# Editing a minibinder against a RelE/ParE family toxin

A tyrosine in a helix near the target's C-terminus offered a binder both an aromatic face and a hydroxyl group. The target was a type II toxin-antitoxin system RelE/ParE family toxin, and the binder an 81-residue miniprotein. Every structure and binding outcome described here was computed, and none was measured.

Target sequence: MFHLLIEQEQVDKINSFDEKSRRITKEKLLSLRENPYPGKRGDKEKLCLKDGYVLYRLHIGRTWTAFYRIYDEDKAVKILDVMPIEQAHKKYGHFRSFSE

Starting binder: MNFRITRPSPRARRIRAALERYLVARGRLTRAMARTARLRFNAVVAEIDATPGLGEGLSPAEQRRLVRRLARRFFPELLEQ

Modelled complex:
């Protein structure tokens, strides 16, 4: 099972959400402990930057997206940022998805 | 909650700051753009903190080389011609 790592700034951000969003976000992020890799459900996507740097994206309900990185050797997942889906698309839509 | 809360290391903060200065100095990053690049800077911090010793004990030349490598890796579209 993977360990979840998160910086205090992101914890504070998630805790500022309304109760339903906070609960759903925490539940979805915790699900990464079992399997952080994309599957056929389509809620997780592998993203690549131009130089081959790899990130992952998790869809949380219809509103939120989380970006994370997997450290397989350490069995760790680090949550890098959580933001509204529209903001994620606008800021990071140049990332290529390999979720198919 | 079963999250492990982390904080950026001093070396990660130092290298992140140097990277931001480098991008600003090249005319490629404004303060407004820094806010929209949060995910990329967070990824830089994560990479440094996941790699023991990275960013420690660097000469100025070594730090500049690391910063240029990180800029190409995490901000490639800001460096395109």
């Amino acid at each position: 099972m993977f360990h979840l790592l998160i910086e205090q700034e992101q914890v504070d951000k998630i805790n500022s959400f309304d109760e339903k969003s906070r609960r759903i976000t925490k539940e979805k992020l915790l699900s990464l402990r079992e399997n952080p890799y994309p599957g056929k459900r389509g809620d997780k996507e592998k993203l690549c930057l131009k130089d081959g740097y790899v990130l992952y994206r998790l869809h949380i309900g219809r509103t939120w997206t989380a970006f994370y990185r997997i450290y397989d050797e350490d069995k760790a997942v680090k949550i890098l940022d959580v933001m509204p889906i529209e903001q994620a698309h606008k800021k990071y839509g140049h990332f290529r998805s390999f979720s198919e | 909650m079963n999250f492990r809360i982390t904080r950026p290391s001093p070396r990660a903060r130092r290298i992140r700051a140097a990277l931001e200065r480098y991008l600003v100095a090249r005319g490629r990053l404004t303060r407004a753009m820094a806010r929209t690049a949060r995910l990329r800077f967070n990824a830089v911090v994560a990479e440094i903190d996941a790699t023991p010793g990275l960013g420690e004990g660097l000469s100025p030349a070594e730090q500049r080389r690391l910063v240029r490598r990180l800029a190409r890796r995490f901000f490639p579209e800001l460096l395109e011609q």

In the starting model, that tyrosine, target Tyr92, joined target Phe67 and Leu80 around Leu39 of the binder's second helix. The binder's N-terminal loop made backbone hydrogen bonds with target Leu4 and Ile6, while its third helix lay against target Tyr53. Each mutant was compared with the baseline, the best design up to that point.

## Pro8Tyr

Binder Pro8, in the N-terminal loop, rested against target Glu7. With tyrosine there, the mutant ranked worse and could not be placed reliably on the target. Proline's rigidity may have helped shape the loop.

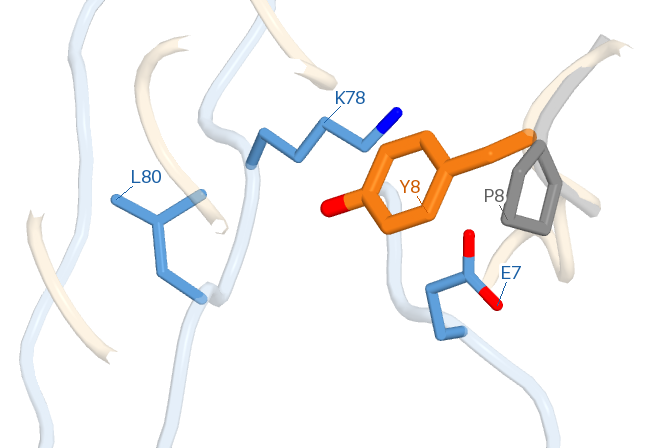
Pro8Tyr, with the old side chain in gray, the new one in orange, and target Glu7, Lys78 and Leu80 in blue. Only one of the repeated predictions is pictured each time, with dashes for its possible hydrogen bonds; the text counts only contacts that most of the models share.

## Arg7His + Glu47Gln + Glu77Gln

In the binder's loops, Arg7 had no steady partner and Glu77 lay against target His94; Glu47, in helix 2, formed a salt bridge with target Arg69. The calculation disfavored the combination and left its pose uncertain. Losing the salt bridge was a plausible cause, though the edits were not separated.

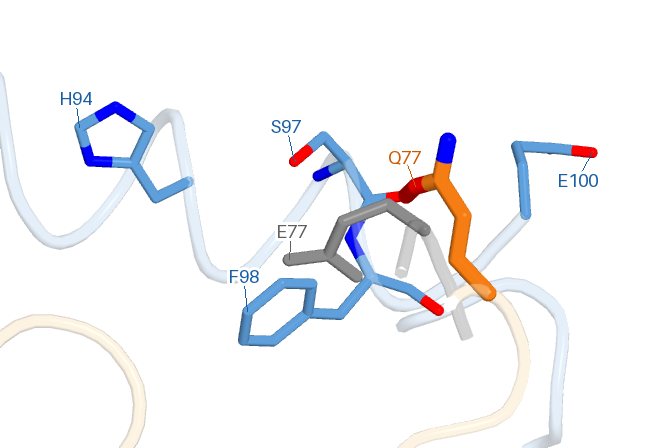
Glu77Gln with target His94, Ser97, Phe98 and Glu100.

## Asn2His + Pro8Ile + Leu39Ile

Binder Asn2 grazed target Leu30, Pro8 met target Glu7, and Leu39 sat among target Phe67, Leu80 and Tyr92. This mutant was predicted to bind worse. No trustworthy complex emerged; β-branched isoleucine may have fitted the leucine's pocket poorly, but either loop edit could also have contributed.

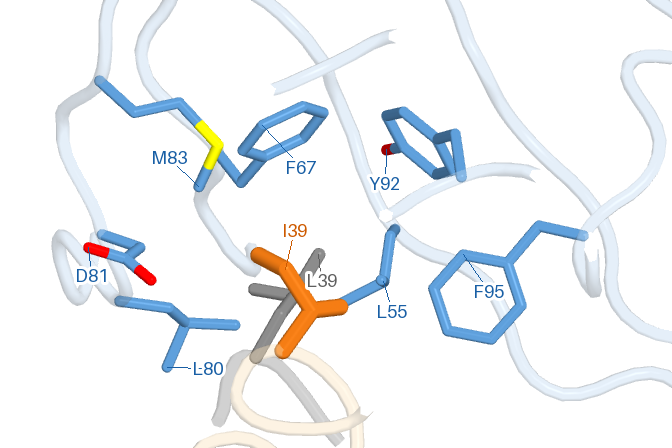
Leu39Ile among target residues including Phe67, Leu80 and Tyr92.

## Thr6Asp

The binder's loop residue Thr6 leaned on target Leu5 and shared a backbone hydrogen bond with target Ile6. Aspartate ranked worse, with no dependable placement. A carboxylate probably made a poorer neighbor for leucine than threonine's methyl group did.

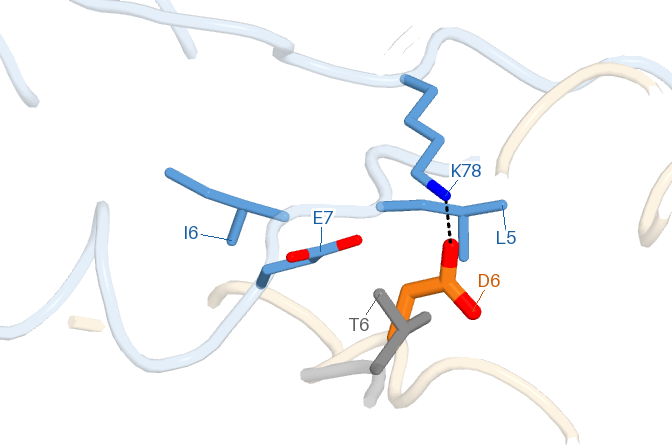
Thr6Asp with target Leu5, Ile6, Glu7 and Lys78.

## Arg38Thr

From helix 2, binder Arg38 made a salt bridge with target Glu9. The modelled interface improved with threonine, and this mutant became the baseline. Thr38 only brushed target Asp81, but binder Leu39 gained a backbone hydrogen bond to that aspartate. The shorter side chain may have let the helix settle, outweighing the lost salt bridge.

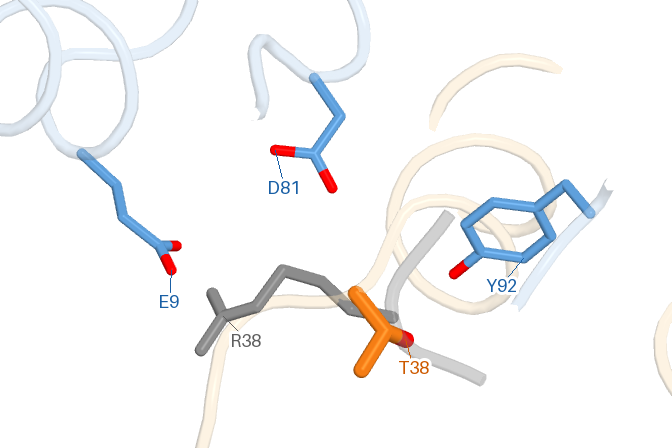
Arg38Thr with target Glu9, Asp81 and Tyr92.

## Phe3Asp + Thr6Arg + Arg40Lys

Binder Phe3 nestled among target Leu4, Ile6, Leu29 and Leu30, and binder Thr6 ran alongside target Leu5 and Ile6. In helix 2, Arg40 reached target Lys91, Tyr92, His94 and Phe95. The mutant was expected to be a much weaker binder, and its position was unresolved. Putting a charge into Phe3's hydrophobic patch was the likeliest cause, although it was never tested alone.

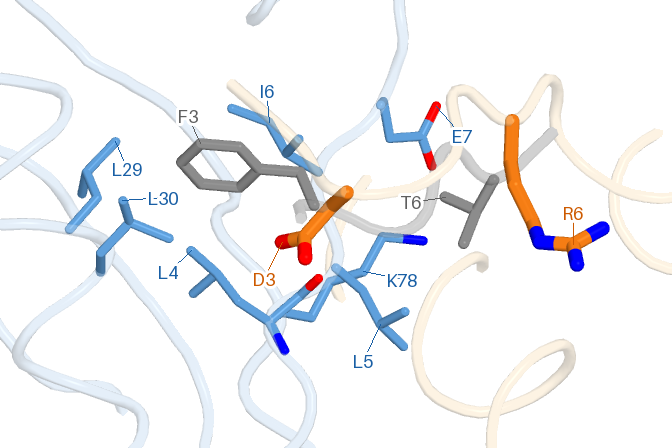
Phe3Asp and Thr6Arg with target residues including Leu4, Leu5, Ile6, Leu29 and Leu30.

## Phe74His

In helix 3, binder Phe74 pressed against target Leu49 and Tyr53. Histidine was strongly disfavored and gave no convincing pose. Its smaller, more polar ring presumably covered this greasy surface poorly.

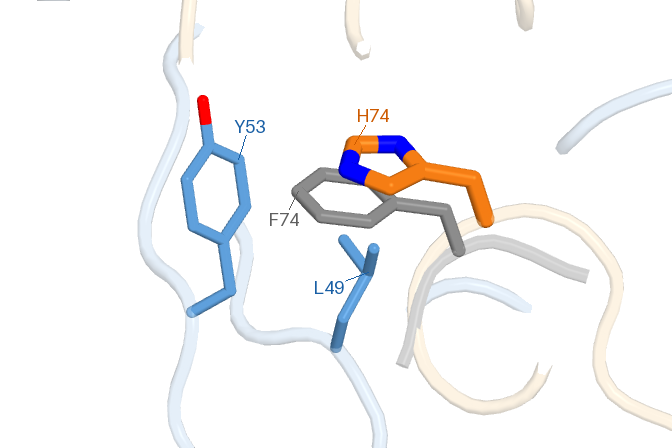
Phe74His laid onto the baseline's pose, beside target Leu49 and Tyr53.

## Glu77Ser

Glu77, in the binder's C-terminal loop, made only glancing contact with target His94 in this baseline. The serine mutant ranked far worse and could not be positioned with confidence. So slight a contact did not explain so large a loss.

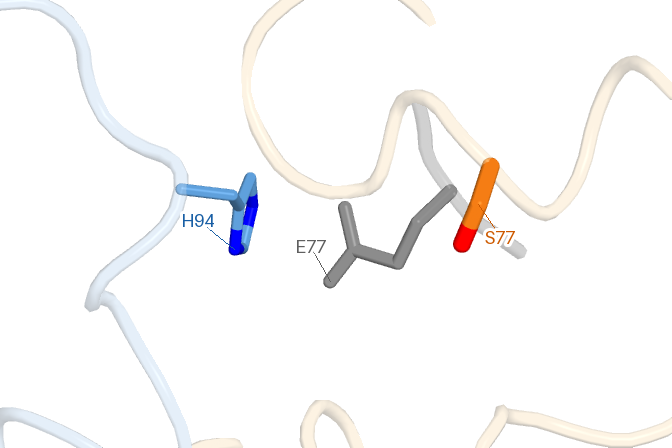
Glu77Ser laid onto the baseline's pose, near target His94.

## Arg73Gln

Binder Arg73, in helix 3, lay against target Asp51 and Tyr53, forming a salt bridge with the aspartate. Glutamine left the ranking about the same and was not kept. It retained the tyrosine contact, while the salt bridge and binder Leu39's hydrogen bond to target Asp81 disappeared. The charge pair appeared dispensable.

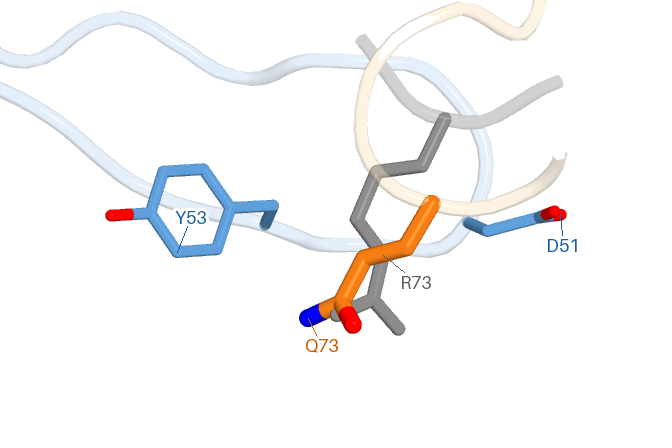
Arg73Gln with target Asp51 and Tyr53.

## Phe74Gly

This edit removed the binder ring that covered target Leu49 and Tyr53. The modelled interface deteriorated sharply, leaving no reliable arrangement of the chains. Glycine probably cost both hydrophobic contact and helix stability.

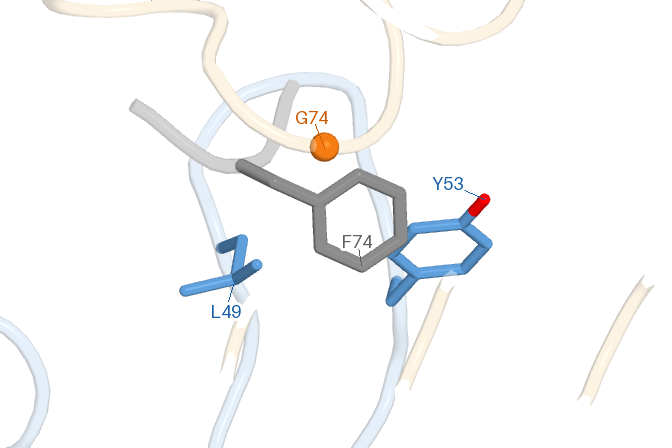
Phe74Gly with target Leu49 and Tyr53.

## Ala37Lys

Ala37, in the binder's second helix, had no consistent target contact. The lysine mutant was predicted to bind about as well, so the baseline stood. Lys37 skimmed target Tyr92, which gained a hydrogen bond from binder Thr36's backbone. However, binder Leu39 lost its bond to target Asp81, and binder Arg73 approached the like-charged target Arg69. These and other small shifts may have cancelled out.

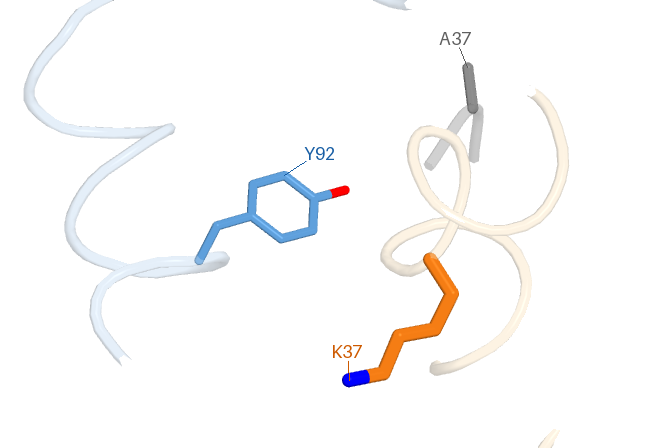
Ala37Lys near target Tyr92, with the old binder laid onto the new pose.

## Glu47Gly

In this baseline, binder Glu47 reached from helix 2 to rest on target Tyr53. Glycine ranked far worse, and no pose was well supported. The edit may have loosened the helix while removing a carboxylate able to pair with target Arg69, as it had in the starting model.

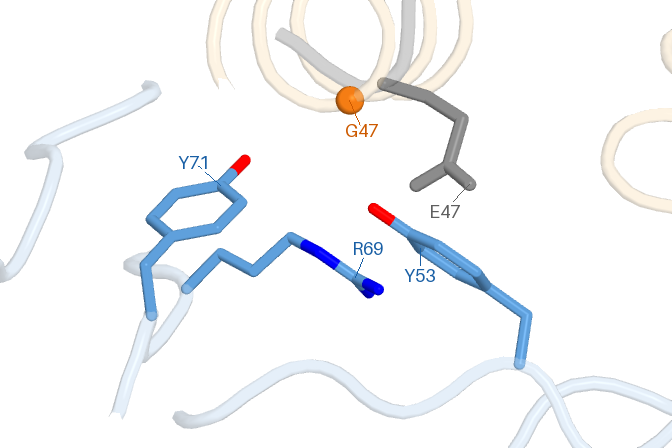
Glu47Gly with target Tyr53, Arg69 and Tyr71.

## Arg4Ala

The binder's loop residue Arg4 paired its backbone with target Leu4 and Ile6 and lay across target Leu5. With alanine, the design was expected to be a weaker binder. The backbone bonds survived and binder Thr36 gained contact with target Lys91, but the contact with target Leu5 was gone. Arginine's long aliphatic stem had probably been useful cover for that leucine.

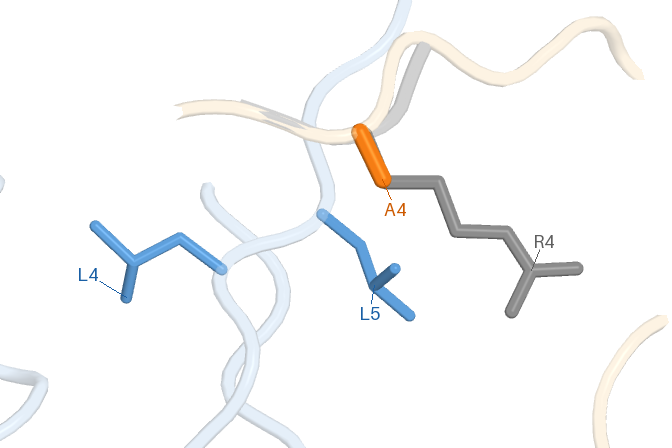
Arg4Ala with target Leu4 and Leu5.

## Glu47Val

Valine replaced the binder glutamate lying on target Tyr53. The calculation strongly disfavored it and found no credible placement. Taken with the glycine result, this suggested a need for glutamate's reach and charge, although both replacements also suit helices less well.

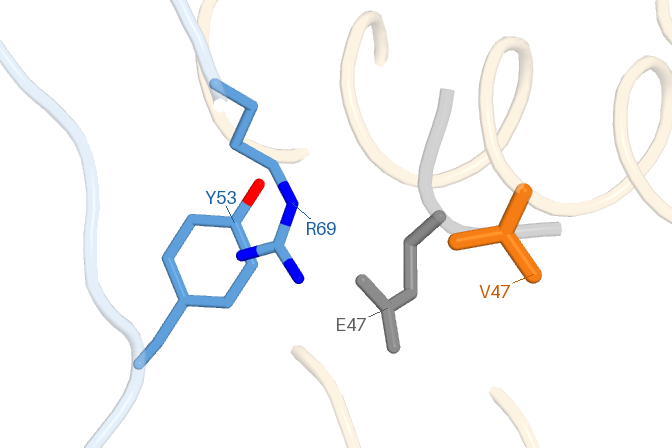
Glu47Val with target Tyr53 and Arg69.

## Arg40Glu

Binder Arg40, in helix 2, hydrogen-bonded to target His94 and the backbone of target Lys91, and lay against target Tyr92 and Phe95. The charge-reversed mutant was predicted to bind far better and became the baseline. Glu40 both contacted and hydrogen-bonded to target Tyr92; binder Leu39 now reached target Leu55, while binder Ala43 left target Tyr53. A carboxylate is a good acceptor for a tyrosine hydroxyl, and the new bond may have seated Leu39 more fully in its pocket.

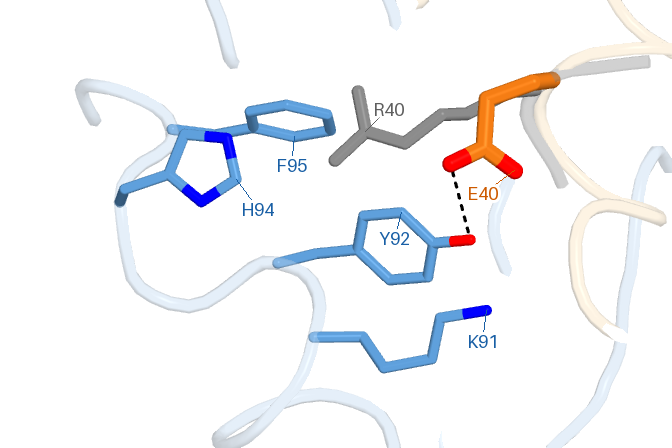
Arg40Glu with target Lys91, Tyr92, His94 and Phe95.

## Ala37Ser + Ala50Gly + Leu79Met

In helix 2, binder Ala37 now grazed target Lys91 and Ala50 sat against target Tyr71; the binder's loop residue Leu79 had no steady partner. Together the edits ranked better, and all three were carried forward. Ser37 lightly touched target Lys91 and Tyr92, Gly50 kept only faint contact with target Tyr71, and Met79 remained unengaged. These contacts did not account for the gain or single out an edit.

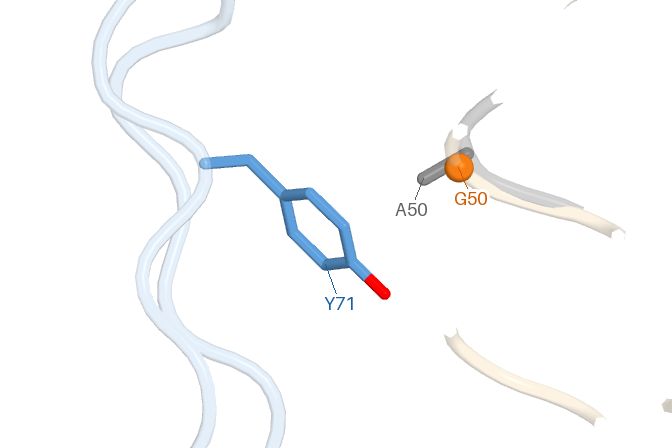
Ala50Gly beside target Tyr71.

## Thr36Gly

Binder Thr36, in helix 2, hydrogen-bonded to target Lys91 through both backbone and side chain. The calculation had no clear preference, and threonine stayed. Gly36 preserved the backbone bond, suggesting that the hydroxyl added little.

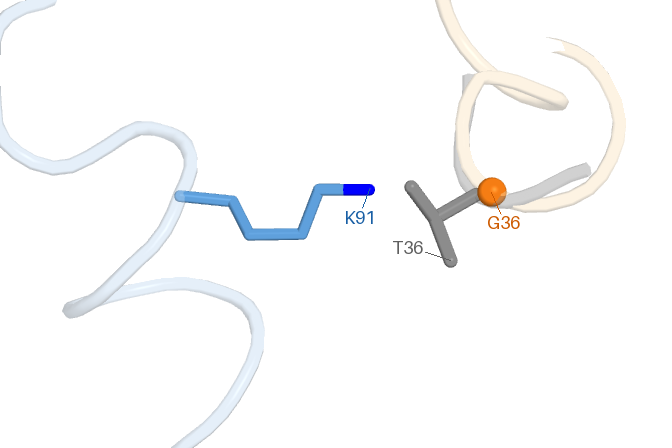
Thr36Gly beside target Lys91.

## Phe74Tyr

This edit added a hydroxyl to the binder ring lying on target Leu49 and Tyr53. Predicted binding was essentially unchanged, and the baseline was retained. Tyr74 kept only the leucine contact, and binder Arg73 no longer rested on target Asp51, but binder Glu77 gained a hydrogen bond to target His94. Unlike histidine or glycine, tyrosine apparently supplied enough nonpolar ring surface.

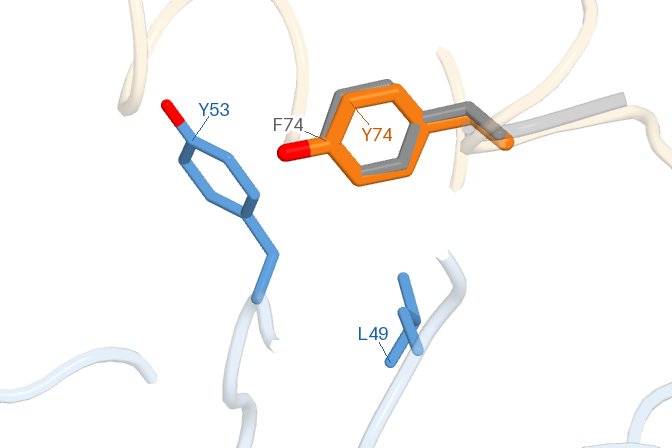
Phe74Tyr with target Leu49 and Tyr53.

## Asn2Asp + Arg31Pro + Phe75Leu

Binder Asn2 just reached target Leu30, while Arg31 in helix 2 and Phe75 in the C-terminal loop had no lasting target contact. The modelled interface deteriorated, and the edits were dropped. Asp2 brushed target Leu30 and Arg33, the other two positions stayed unengaged, and binder Phe74 lost contact with target Leu49. A helical proline or a smaller neighbor for Phe74 might have disturbed the binder's fold, but neither was isolated.

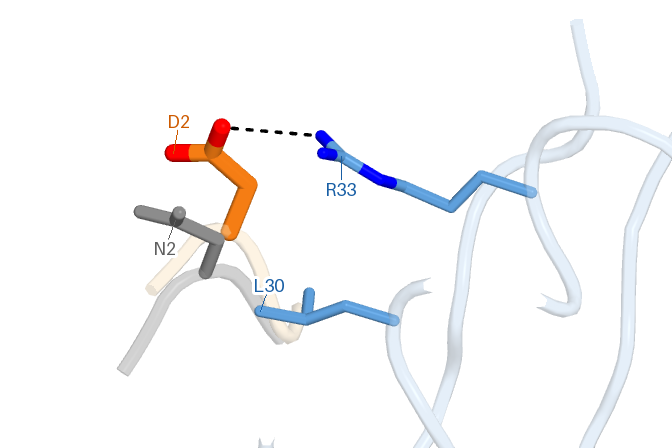
Asn2Asp with target Leu30 and Arg33.

## Ala37Ser + Arg38Thr + Arg40Glu + Ala50Gly + Leu79Met

The best design carried these five edits. It ranked far better than the starting binder, and its interface was predicted with confidence.

Final binder: MNFRITRPSPRARRIRAALERYLVARGRLTRAMARTSTLEFNAVVAEIDGTPGLGEGLSPAEQRRLVRRLARRFFPELMEQ

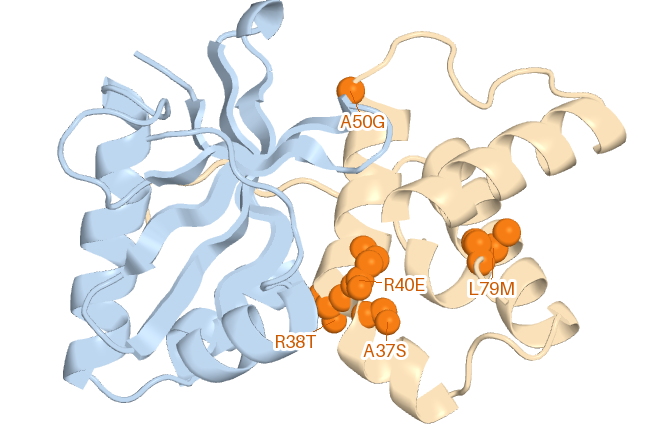
The final complex, with the target in pale blue, the binder in pale orange and the side chains that differ from the start as orange spheres.

## What this target wants from a binder

In helix 2, the predictions favored keeping binder Leu39 among target Leu55, Phe67, Leu80 and Tyr92, with its backbone bonded to target Asp81. On either side of it, arginine was outranked: by a compact threonine at 38 and, decisively, by a glutamate at 40 that bonded to target Tyr92. Further along, they favored glutamate at binder position 47, near target Tyr53 and Arg69, far above glycine or valine.

In the binder's N-terminal loop, the favored designs kept the backbone pairing with target Leu4 and Ile6, a hydrophobic Phe3, a long side chain at 4, Thr6 and Pro8. Alanine at 4, aspartate at 6 and tyrosine at 8 were each disfavored.

Toward the binder's C-terminus, the predictions favored phenylalanine or tyrosine at 74 against target Leu49, and argued strongly against histidine or glycine there, or serine in place of Glu77. Binder positions 36, 37 and 73 tolerated the edits tried and appeared to leave the most room for variation.